# Shaping a minibinder for a Burkholderiales oxidoreductase

The target is an NAD(P)H-dependent oxidoreductase from Burkholderiales, possibly a single domain of it.

Target sequence: MSDLRLLGLSGSLRRESNNTALLRTLQDSMPADIELSVKTLHGIPLYDQDLENRGTPRAVVELRVEIAASDGLVICSPEYNCGMPGVLKNALDWASRPASASPMKGKPVLIVTSSPAFTGGVRAQAHLREVLTGMLARVIVWPQVVIAGVHGKVQNGRVADETTVQFLHEAVGGLAAEISLLRRSLA

The site combines a helical surface, including V61, V65 and A69, with R5 on a strand and loops bearing T56, D71, P98 and A101. The binder has 66 residues.

Starting binder: MSKKKRALKVIKALADTFPGKKAKKIKKLYKAAKKSSNDSIRIIKLIIDDAFDDDDDVDAILKLLK

The two are predicted to dock like this:
């Protein structure tokens, strides 16, 4: 049984997403003491308080429970219009509810962004950090994980570039270390 | 995360998500599980199974508790 259970959220719905490929590569290559599950955001309706009041949708229940059960999140997002995609923002809006009992509160988070551009989604990094901090998630203090030129680093739905794989592994190692530190301070 | 702590977080998330009578039942179970010195996944699985109408929901949640 793994020591840490991480949940990877892909911010892209398209089947050939490089962001999903980044998460799948991590899922396939983590050491035995870390299990990473990959979740796409299909089927989550747009947030609507009237809908929530009538009965929280099953996809939202599943999202909240998966977040609650995880030791930490790896959010992997493209940059659309200087920010995160709408589908990712929508999922985070649902996950942050109810505010008094959100599974996002205190949750350790690593942000990964990727782009075909040489900037690698740096503005989506800033947007995600602001939103996650606002819902009281625990975004780790770590150098920004931006994957520039991502289209040239992915083959057959997986990262082929060994330098990028090592870079991602070190970042997940940073998340794991933060989780371990929090466990000791709360014990 | 310990198995008990993960199970408590799952139960709490369910209680906070479901409306009405189901939420009240789950909240009672959460309070009892939190106070218990027994960290039996078996007891928690029985509580979740009793609270849900759909076997698919139960199976998905139980996978998270492994």
């Amino acid at each position: 049984m793994s020591d840490l259970r991480l949940l990877g959220l892909s911010g892209s719905l398209r089947r050939e997403s490089n962001n999903t490929a980044l998460l799948r590569t991590l899922q396939d290559s983590m050491p035995a003491d870390i299990e990473l599950s990959v979740k796409t955001l299909h089927g989550i309706p747009l947030y609507d308080q009237d809908l929530e009041n009538r009965g929280t949708p099953r996809a939202v229940v599943e999202l909240r429970v998966e977040i609650a059960a995880s030791d930490g999140l790896v959010i992997c997002s493209p940059e659309y219009n200087c920010g995160m995609p709408g589908v990712l923002k929508n999922a985070l809006d649902w996950a942050s509810r109810p505010a008094s009992a959100s599974p996002m509160k205190g949750k350790p988070v690593l942000i990964v962004t990727s782009s075909p551009a040489f900037t690698g989604g740096v503005r989506a990094q800033a947007h995600l950090r602001e939103v996650l901090t606002g819902m009281l998630a625990r975004v780790i203090v770590w150098p920004q994980v931006v994957i520039a030129g991502v289209h040239g680093k992915v083959q057959n739905g997986r990262v082929a570039d060994e330098t990028t794989v090592q870079f991602l592994h070190e970042a997940v190692g940073g998340l794991a270390a933060e989780i371990s530190l929090l466990r000791r301070s709360l014990a | 995360m310990s198995k008990k702590k993960r199970a408590l977080k799952v139960i709490k998330a369910l209680a906070d998500t479901f409306p009405g009578k189901k939420a009240k039942k789950i909240k009672k179970l959460y309070k009892a599980a939190k106070k218990s010195s027994n960290d039996s996944i078996r007891i928690i699985k029985l509580i979740i199974d009793d609270a849900f109408d759909d076997d698919d929901d139960v199976d998905a949640i139980l996978k998270l508790l492994k």

Every complex here is modeled, and every binding outcome is a prediction rather than a measurement. Each candidate makes substitutions in the current lead, the best binder so far, and is compared with it.

## Candidate 1

Binder T17 touches target T56 and V61, D57 pairs with target R58, and K66 makes a backbone hydrogen bond to target R5. Where does a T17V, D57H, K66P variant stand against the starting design?

Behind it, by prediction, with no reliable placement. Losing a hydroxyl, a salt bridge or backbone freedom could each be responsible.

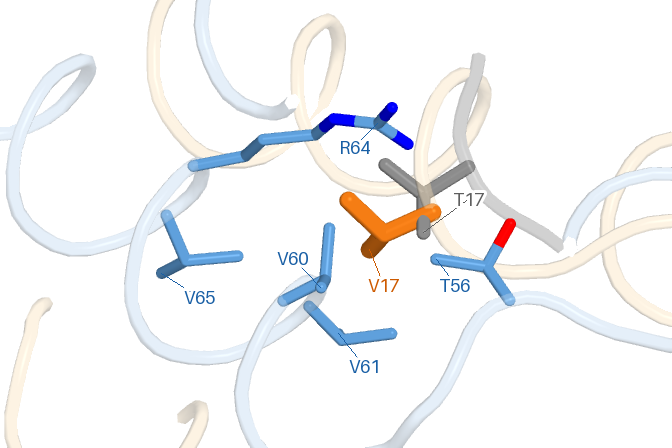
T17V is overlaid on the earlier design's pose near target T56, V61 and R64, with the old side chain gray, the new one orange and target residues blue. These views use one predicted model apiece and draw its polar contacts as dashes; the text follows the consensus of the predictions, so the two can differ.

## Candidate 2

Binder D16 rests on target P98 and A101, while P19 and L46 lack steady contacts. What is the predicted effect of D16F, P19K and L46E?

Positive, making this the current lead. F16 keeps both partners, and its ring plausibly suits their nonpolar surface better than a carboxylate. K19 grazes target E52 and N53, E46 makes no steady contact, and binder T17 gains a hydrogen bond to target R64.

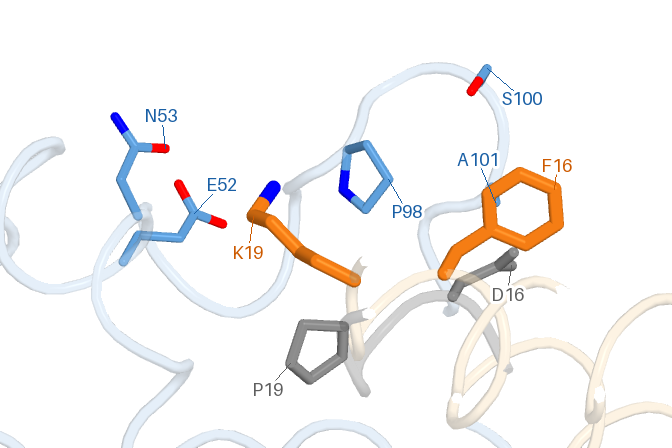
D16F and P19K appear with target E52, N53, P98 and A101.

## Candidate 3

Binder F16 covers target P98 and A101, T17 hydrogen-bonds to target T56 and R64, and F52 touches target V61. Do F16L, T17M and F52M improve complementarity?

No, predicted binding worsens, and the pose becomes uncertain. Two rings and a hydroxyl disappear together, so the cause cannot be isolated.

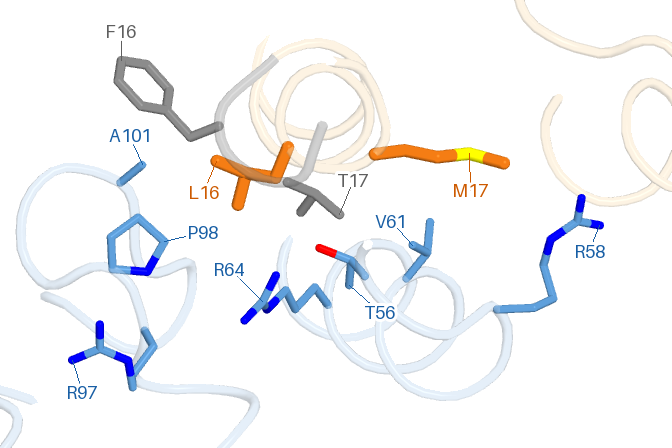
T17M and F16L appear with target T56, V61, R64, P98 and A101.

## Candidate 4

Binder M1 contacts target D71, L14 sits on target V65, and R6 bonds to both target D71 and the backbone of A69. Does binding get worse or better with M1L, R6E and L14Y?

Far worse, the prediction says, with no dependable pose. E6 would probably repel target D71, and tyrosine may be too bulky beside V65.

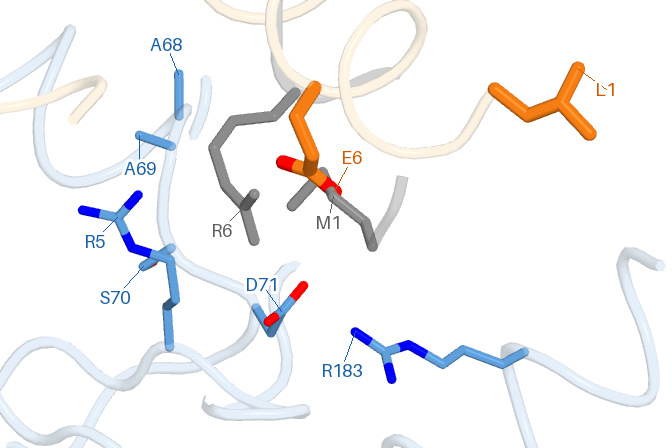
R6E and M1L appear with target R5, A69 and D71.

## Candidate 5

Binder L14 meets target V65, F18 brushes target V61, and K19 grazes target E52 and N53. Say we introduce L14I, F18W and K19E: gain, loss or no real change?

A predicted loss. I14 retains its partner and W18 settles against target V61, but E19 loses contact and binder F16 leaves target P98. Placing an acid near target E52 may contribute.

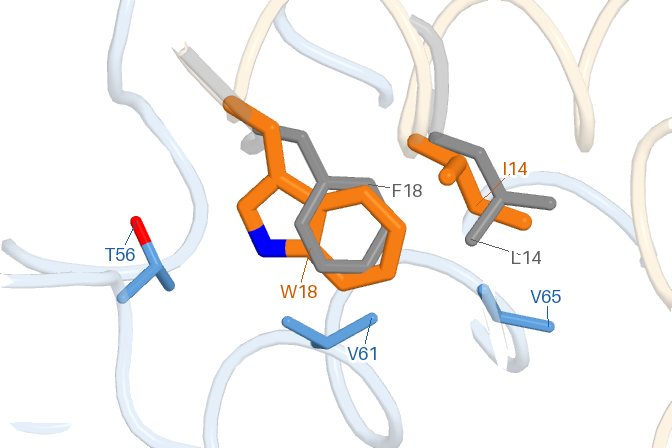
L14I and F18W appear with target T56, V61 and V65.

## Candidate 6

Binder F18 skims target V61, A60 has no steady partner, and the backbone of K66 bonds to target R5. Would F18Y, A60K and K66D give a better binder?

Yes, a better predicted binder, which becomes the current lead. K60 forms a salt bridge with target E62, a plausible source of the gain. D66 keeps the backbone bond and may suit the positive R5 better than lysine. Y18 still only skims target V61, which binder F52 no longer touches.

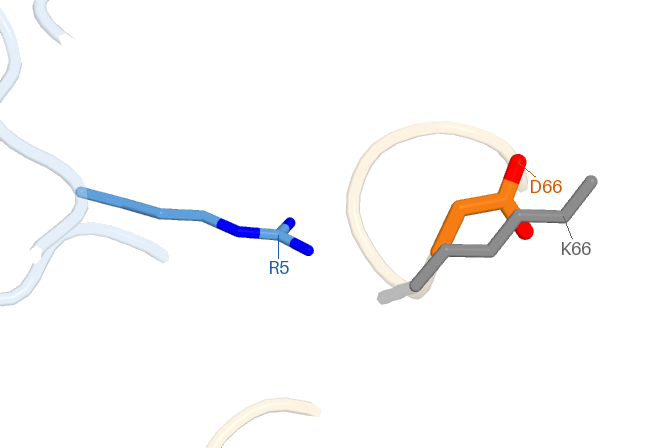
K66D appears with target R5.

## Candidate 7

Binder K28 and S36 make no steady target contact. Where do K28R and S36N leave the design?

About level with the current lead in predicted binding, so neither is kept. Both new side chains also stay out of the interface.

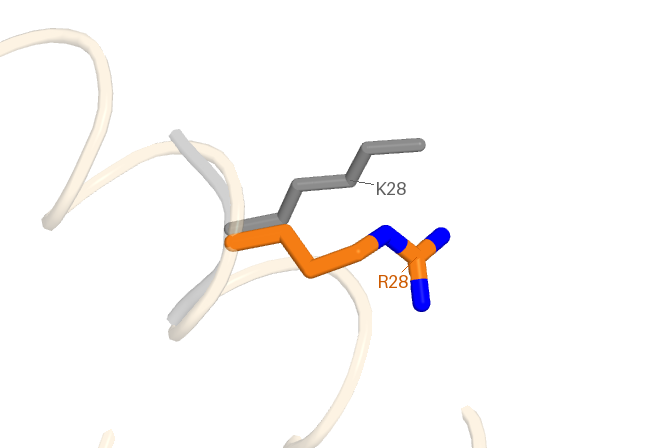
K28R is shown, with no target residue close enough to draw.

## Candidate 8

Binder K9 touches target A68, V10 meets target V65 and A69, and L64 lies across target V65, E66 and A69. What effect are K9L, V10F and L64E expected to have?

Strongly negative, and the model cannot place the binder confidently. F10 may overcrowd the nonpolar patch, while E64 would bring a charge onto it beside the acidic target E66.

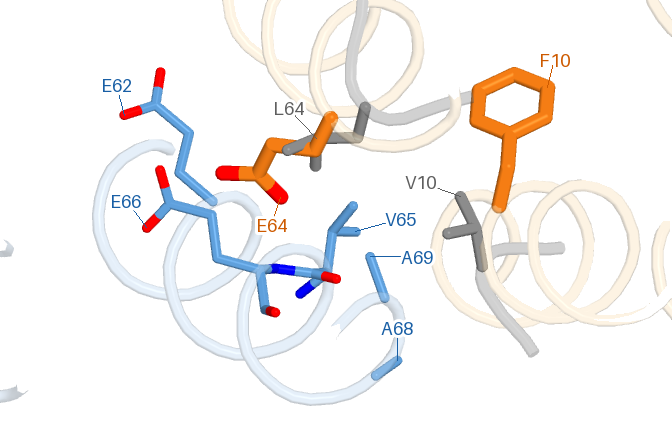
L64E and V10F are overlaid on the earlier design's pose near target V65, E66 and A69.

## Candidate 9

Binder K9 leans on target A68, while K4 and A23 have no steady partners. Do K4P, K9E and A23G improve the fit?

Yes, predicted binding improves, and all three enter the current lead. E9 still leans on target A68, and P4 and G23 gain no partners, so the contacts leave the improvement unexplained.

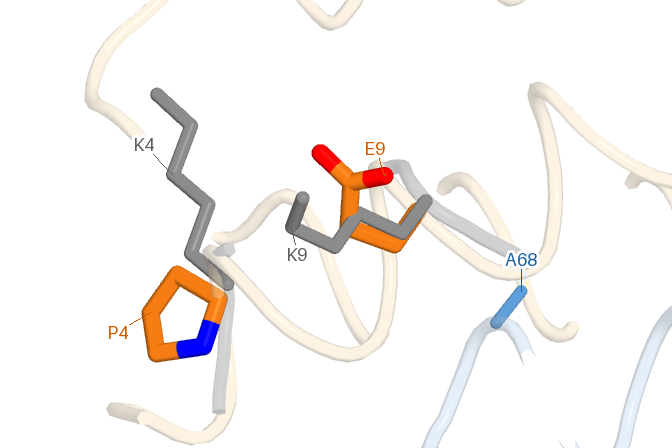
K9E and K4P appear with target A68.

## Candidate 10

Binder S2 has no steady contact, whereas R6 reaches target R5, A69 and D71. Is binding worse or better with S2W and R6K?

Much worse, by prediction. W2 finds no partner. K6 still touches target A69 but loses the hydrogen bond and salt bridge, remaining near the like-charged target R5. Binder M1 and E9 lose contacts too, although V10 and F52 gain some. Positive charge alone seems insufficient: arginine's longer reach and multiple hydrogen-bond donors may matter.

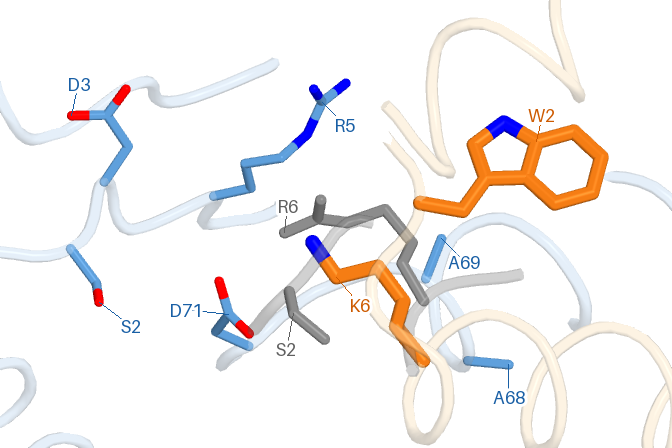
R6K and S2W appear with target R5, A69 and D71.

## Candidate 11

Binder F16 covers target P98 and A101, T17 bonds to target T56 and R64, and D57 pairs with target R58. Do F16I, T17I and D57E bring a gain, a loss or no real change?

A loss, as modeled. All three still touch the target, but I17 loses both hydrogen bonds, E57 loses the salt bridge, and binder A13 leaves target V65. Nonpolar contact apparently does not replace those polar links.

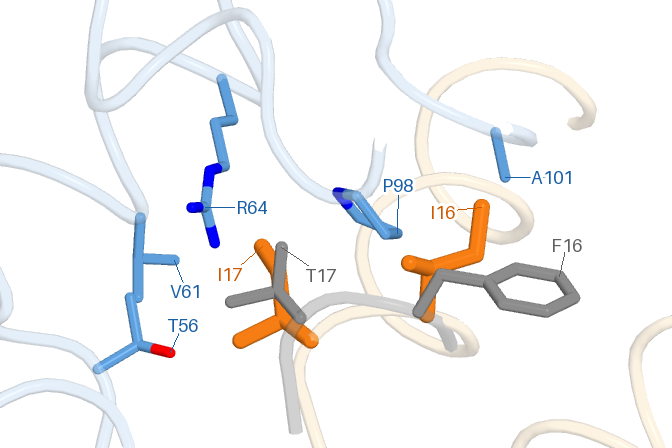
T17I and F16I appear with target T56, V61, R64, P98 and A101.

## Candidate 12

Binder E9 touches target A68, V10 meets target V65 and A69, and L14 also meets V65. Would ordering E9R, V10T and L14I yield a better binder?

No, a far worse one is predicted, without a trustworthy pose. Threonine is about valine's size but puts a hydroxyl against a nonpolar surface, one possible cause alongside the charge reversal and reshaped leucine.

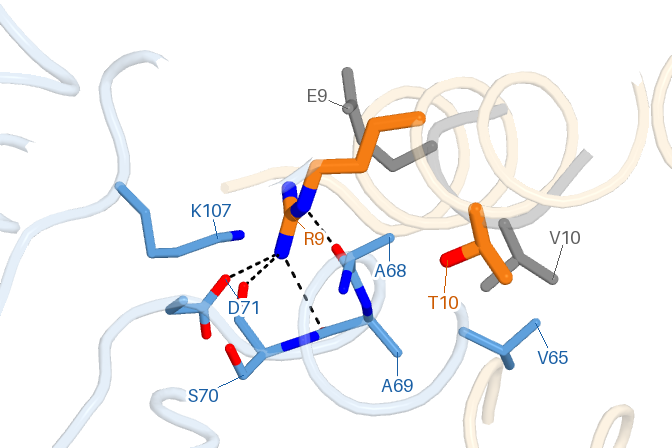
E9R and V10T appear with target V65, A68 and A69.

## Candidate 13

Binder R6 bonds to target A69 and D71, while V10 and L14 share target V65. Where does an R6L, V10F, L14Y variant stand?

Far behind the current lead in the prediction, with its placement unresolved. Leucine cannot supply arginine's polar bonds, and two added rings probably crowd the helix face.

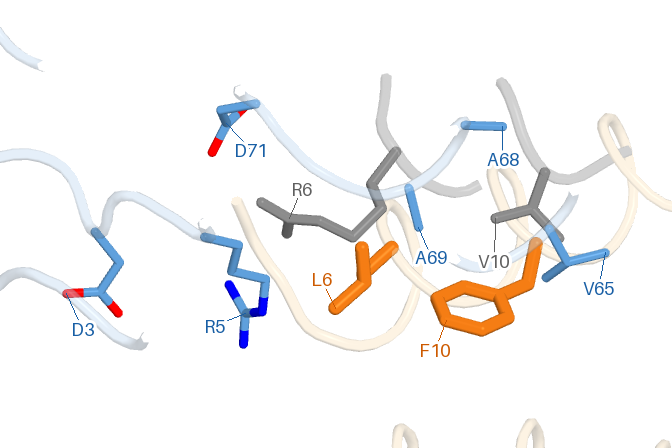
R6L and V10F appear with target R5, V65, A69 and D71.

## Candidate 14

Binder V10 sits against target V65 and A69, and D59 lacks a steady partner. What is the computed effect of V10I and D59N?

Positive, so this becomes the current lead, even though binder R6 loses its salt bridge to target D71. I10 keeps both partners and may fill the space more snugly with its extra carbon. N59 makes no steady contact but could still contribute.

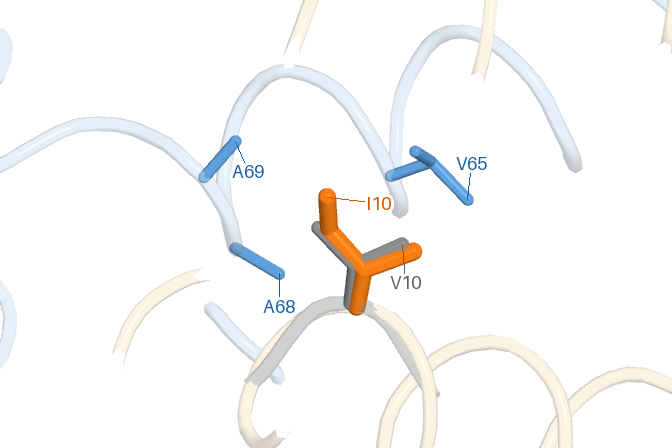
V10I appears with target V65, A68 and A69.

## Candidate 15

Binder K12 touches target A101, A13 touches target V65, and L64 spans target V65, E66 and A69 while its backbone bonds to R5. Do K12W, A13M and L64E improve complementarity?

No, predicted binding worsens sharply. W12 stays on target A101 and M13 adds target R64 and P103, but E64 loses all of leucine's contacts and sits near the like-charged target E66. Binder R6 regains its salt bridge, while M1, E9 and T17 shed contacts. The lost leucine packing is a likely culprit.

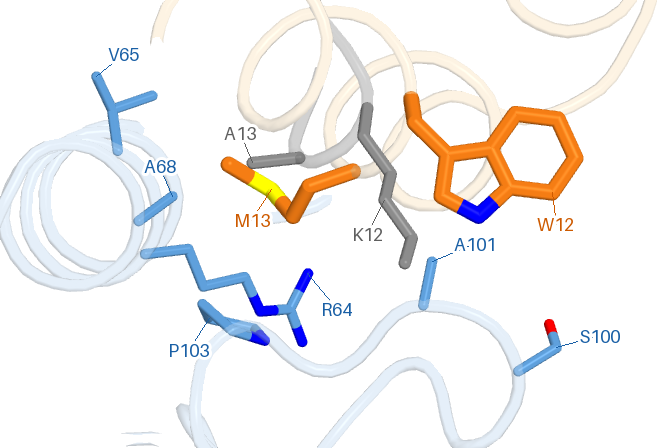
A13M and K12W appear with target R64, V65, A101 and P103.

## Candidate 16

Binder K5, K22 and I48 have no steady target contacts. Does binding get worse or better with K5E, K22Q and I48V?

Better, most likely, and the prediction makes this the current lead. None of the new residues gains a partner, but binder M1 adds target A69 and S70, and R6 recovers its salt bridge to target D71. The benefit may therefore be indirect.

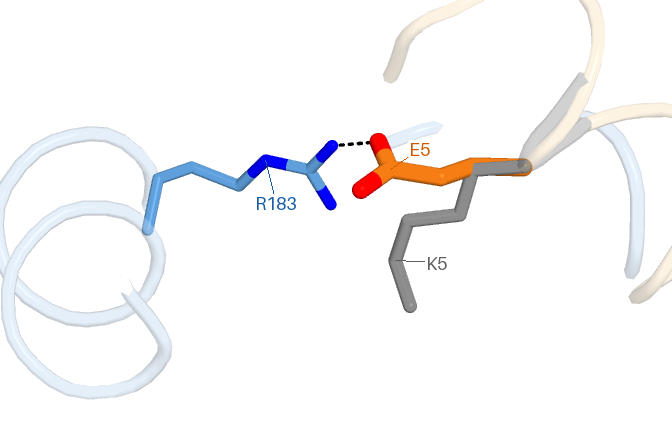
K5E appears with target R183.

## Candidate 17

Binder K21, L29 and S36 lack steady target partners. With K21P, L29K and S36N, should we expect gain, loss or no real change?

No real change is predicted, and the current lead stays. The replacements likewise make no steady contact.

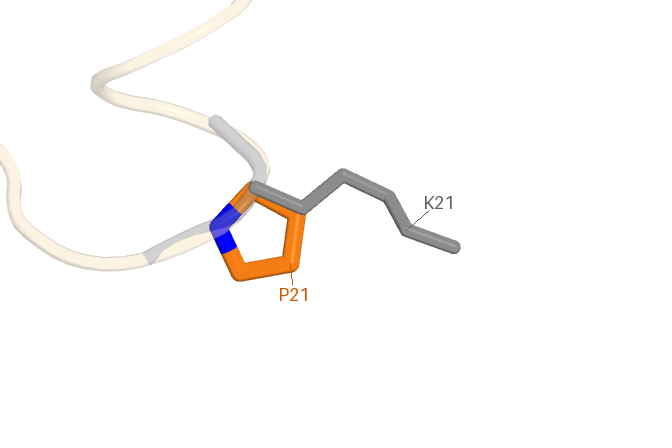
K21P is shown, with no target residue near enough to include.

## Candidate 18

Neither binder K21 nor V58 steadily touches the target. Would K21P with V58A make a better binder?

No, a roughly equivalent one by prediction, so neither is kept. Both positions remain outside the interface, which probably explains the tolerance.

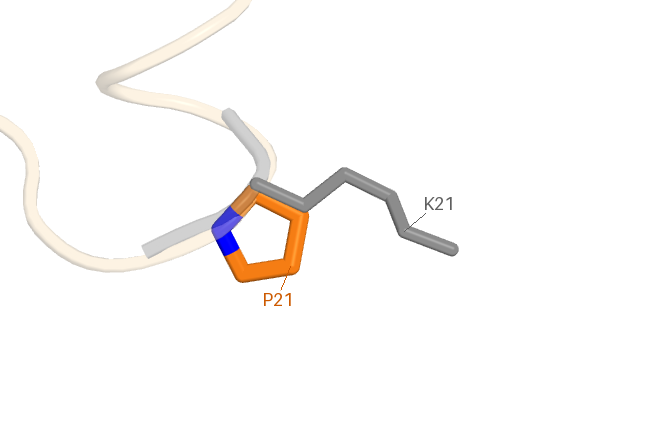
K21P is shown without target residues, as none lies close enough.

## What the target wants

The best design is candidate 16, which accumulates the substitutions of candidates 2, 6, 9, 14 and 16. It is predicted to bind far better than the start, with a confidently modeled interface.

Final binder: MSKPERALEIIKALAFTYKGKQGKKIKKLYKAAKKSSNDSIRIIKEIVDDAFDDDDDVNKILKLLD

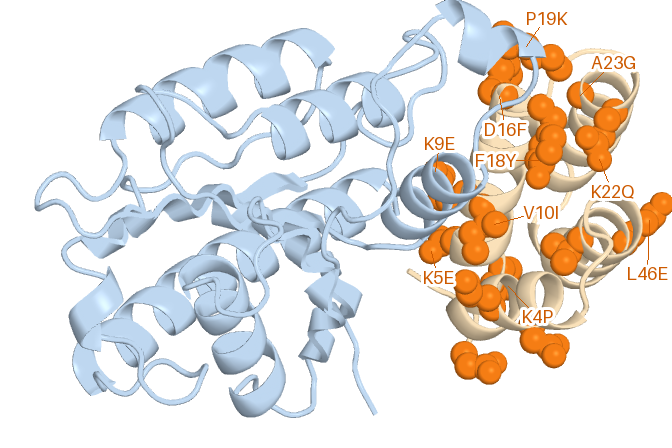
The final complex shows the target in pale blue, the binder in pale orange and side chains that differ from the start as orange spheres.

Because substitutions come in groups, preferences at single positions are inferences. The predictions favor a compact nonpolar center, with binder I10, A13, L14, I61 and L64 gathered on target V65, and I10 and L64 also meeting A69. They favor phenylalanine at binder position 16, over target P98 and A101.

Around that center they favor specific polar partners: binder R6 for target A69 and D71, T17 for target T56 and R64, D57 for target R58, and K60 for target E62. The backbones of binder L64 and D66 hold target R5, and that of M1 holds target D71.

The predictions argue against aromatic rings at binder positions 10 and 14, a polar side chain at 10, an acid at 64, nonpolar replacements for T17, and exchanging R6, even for lysine.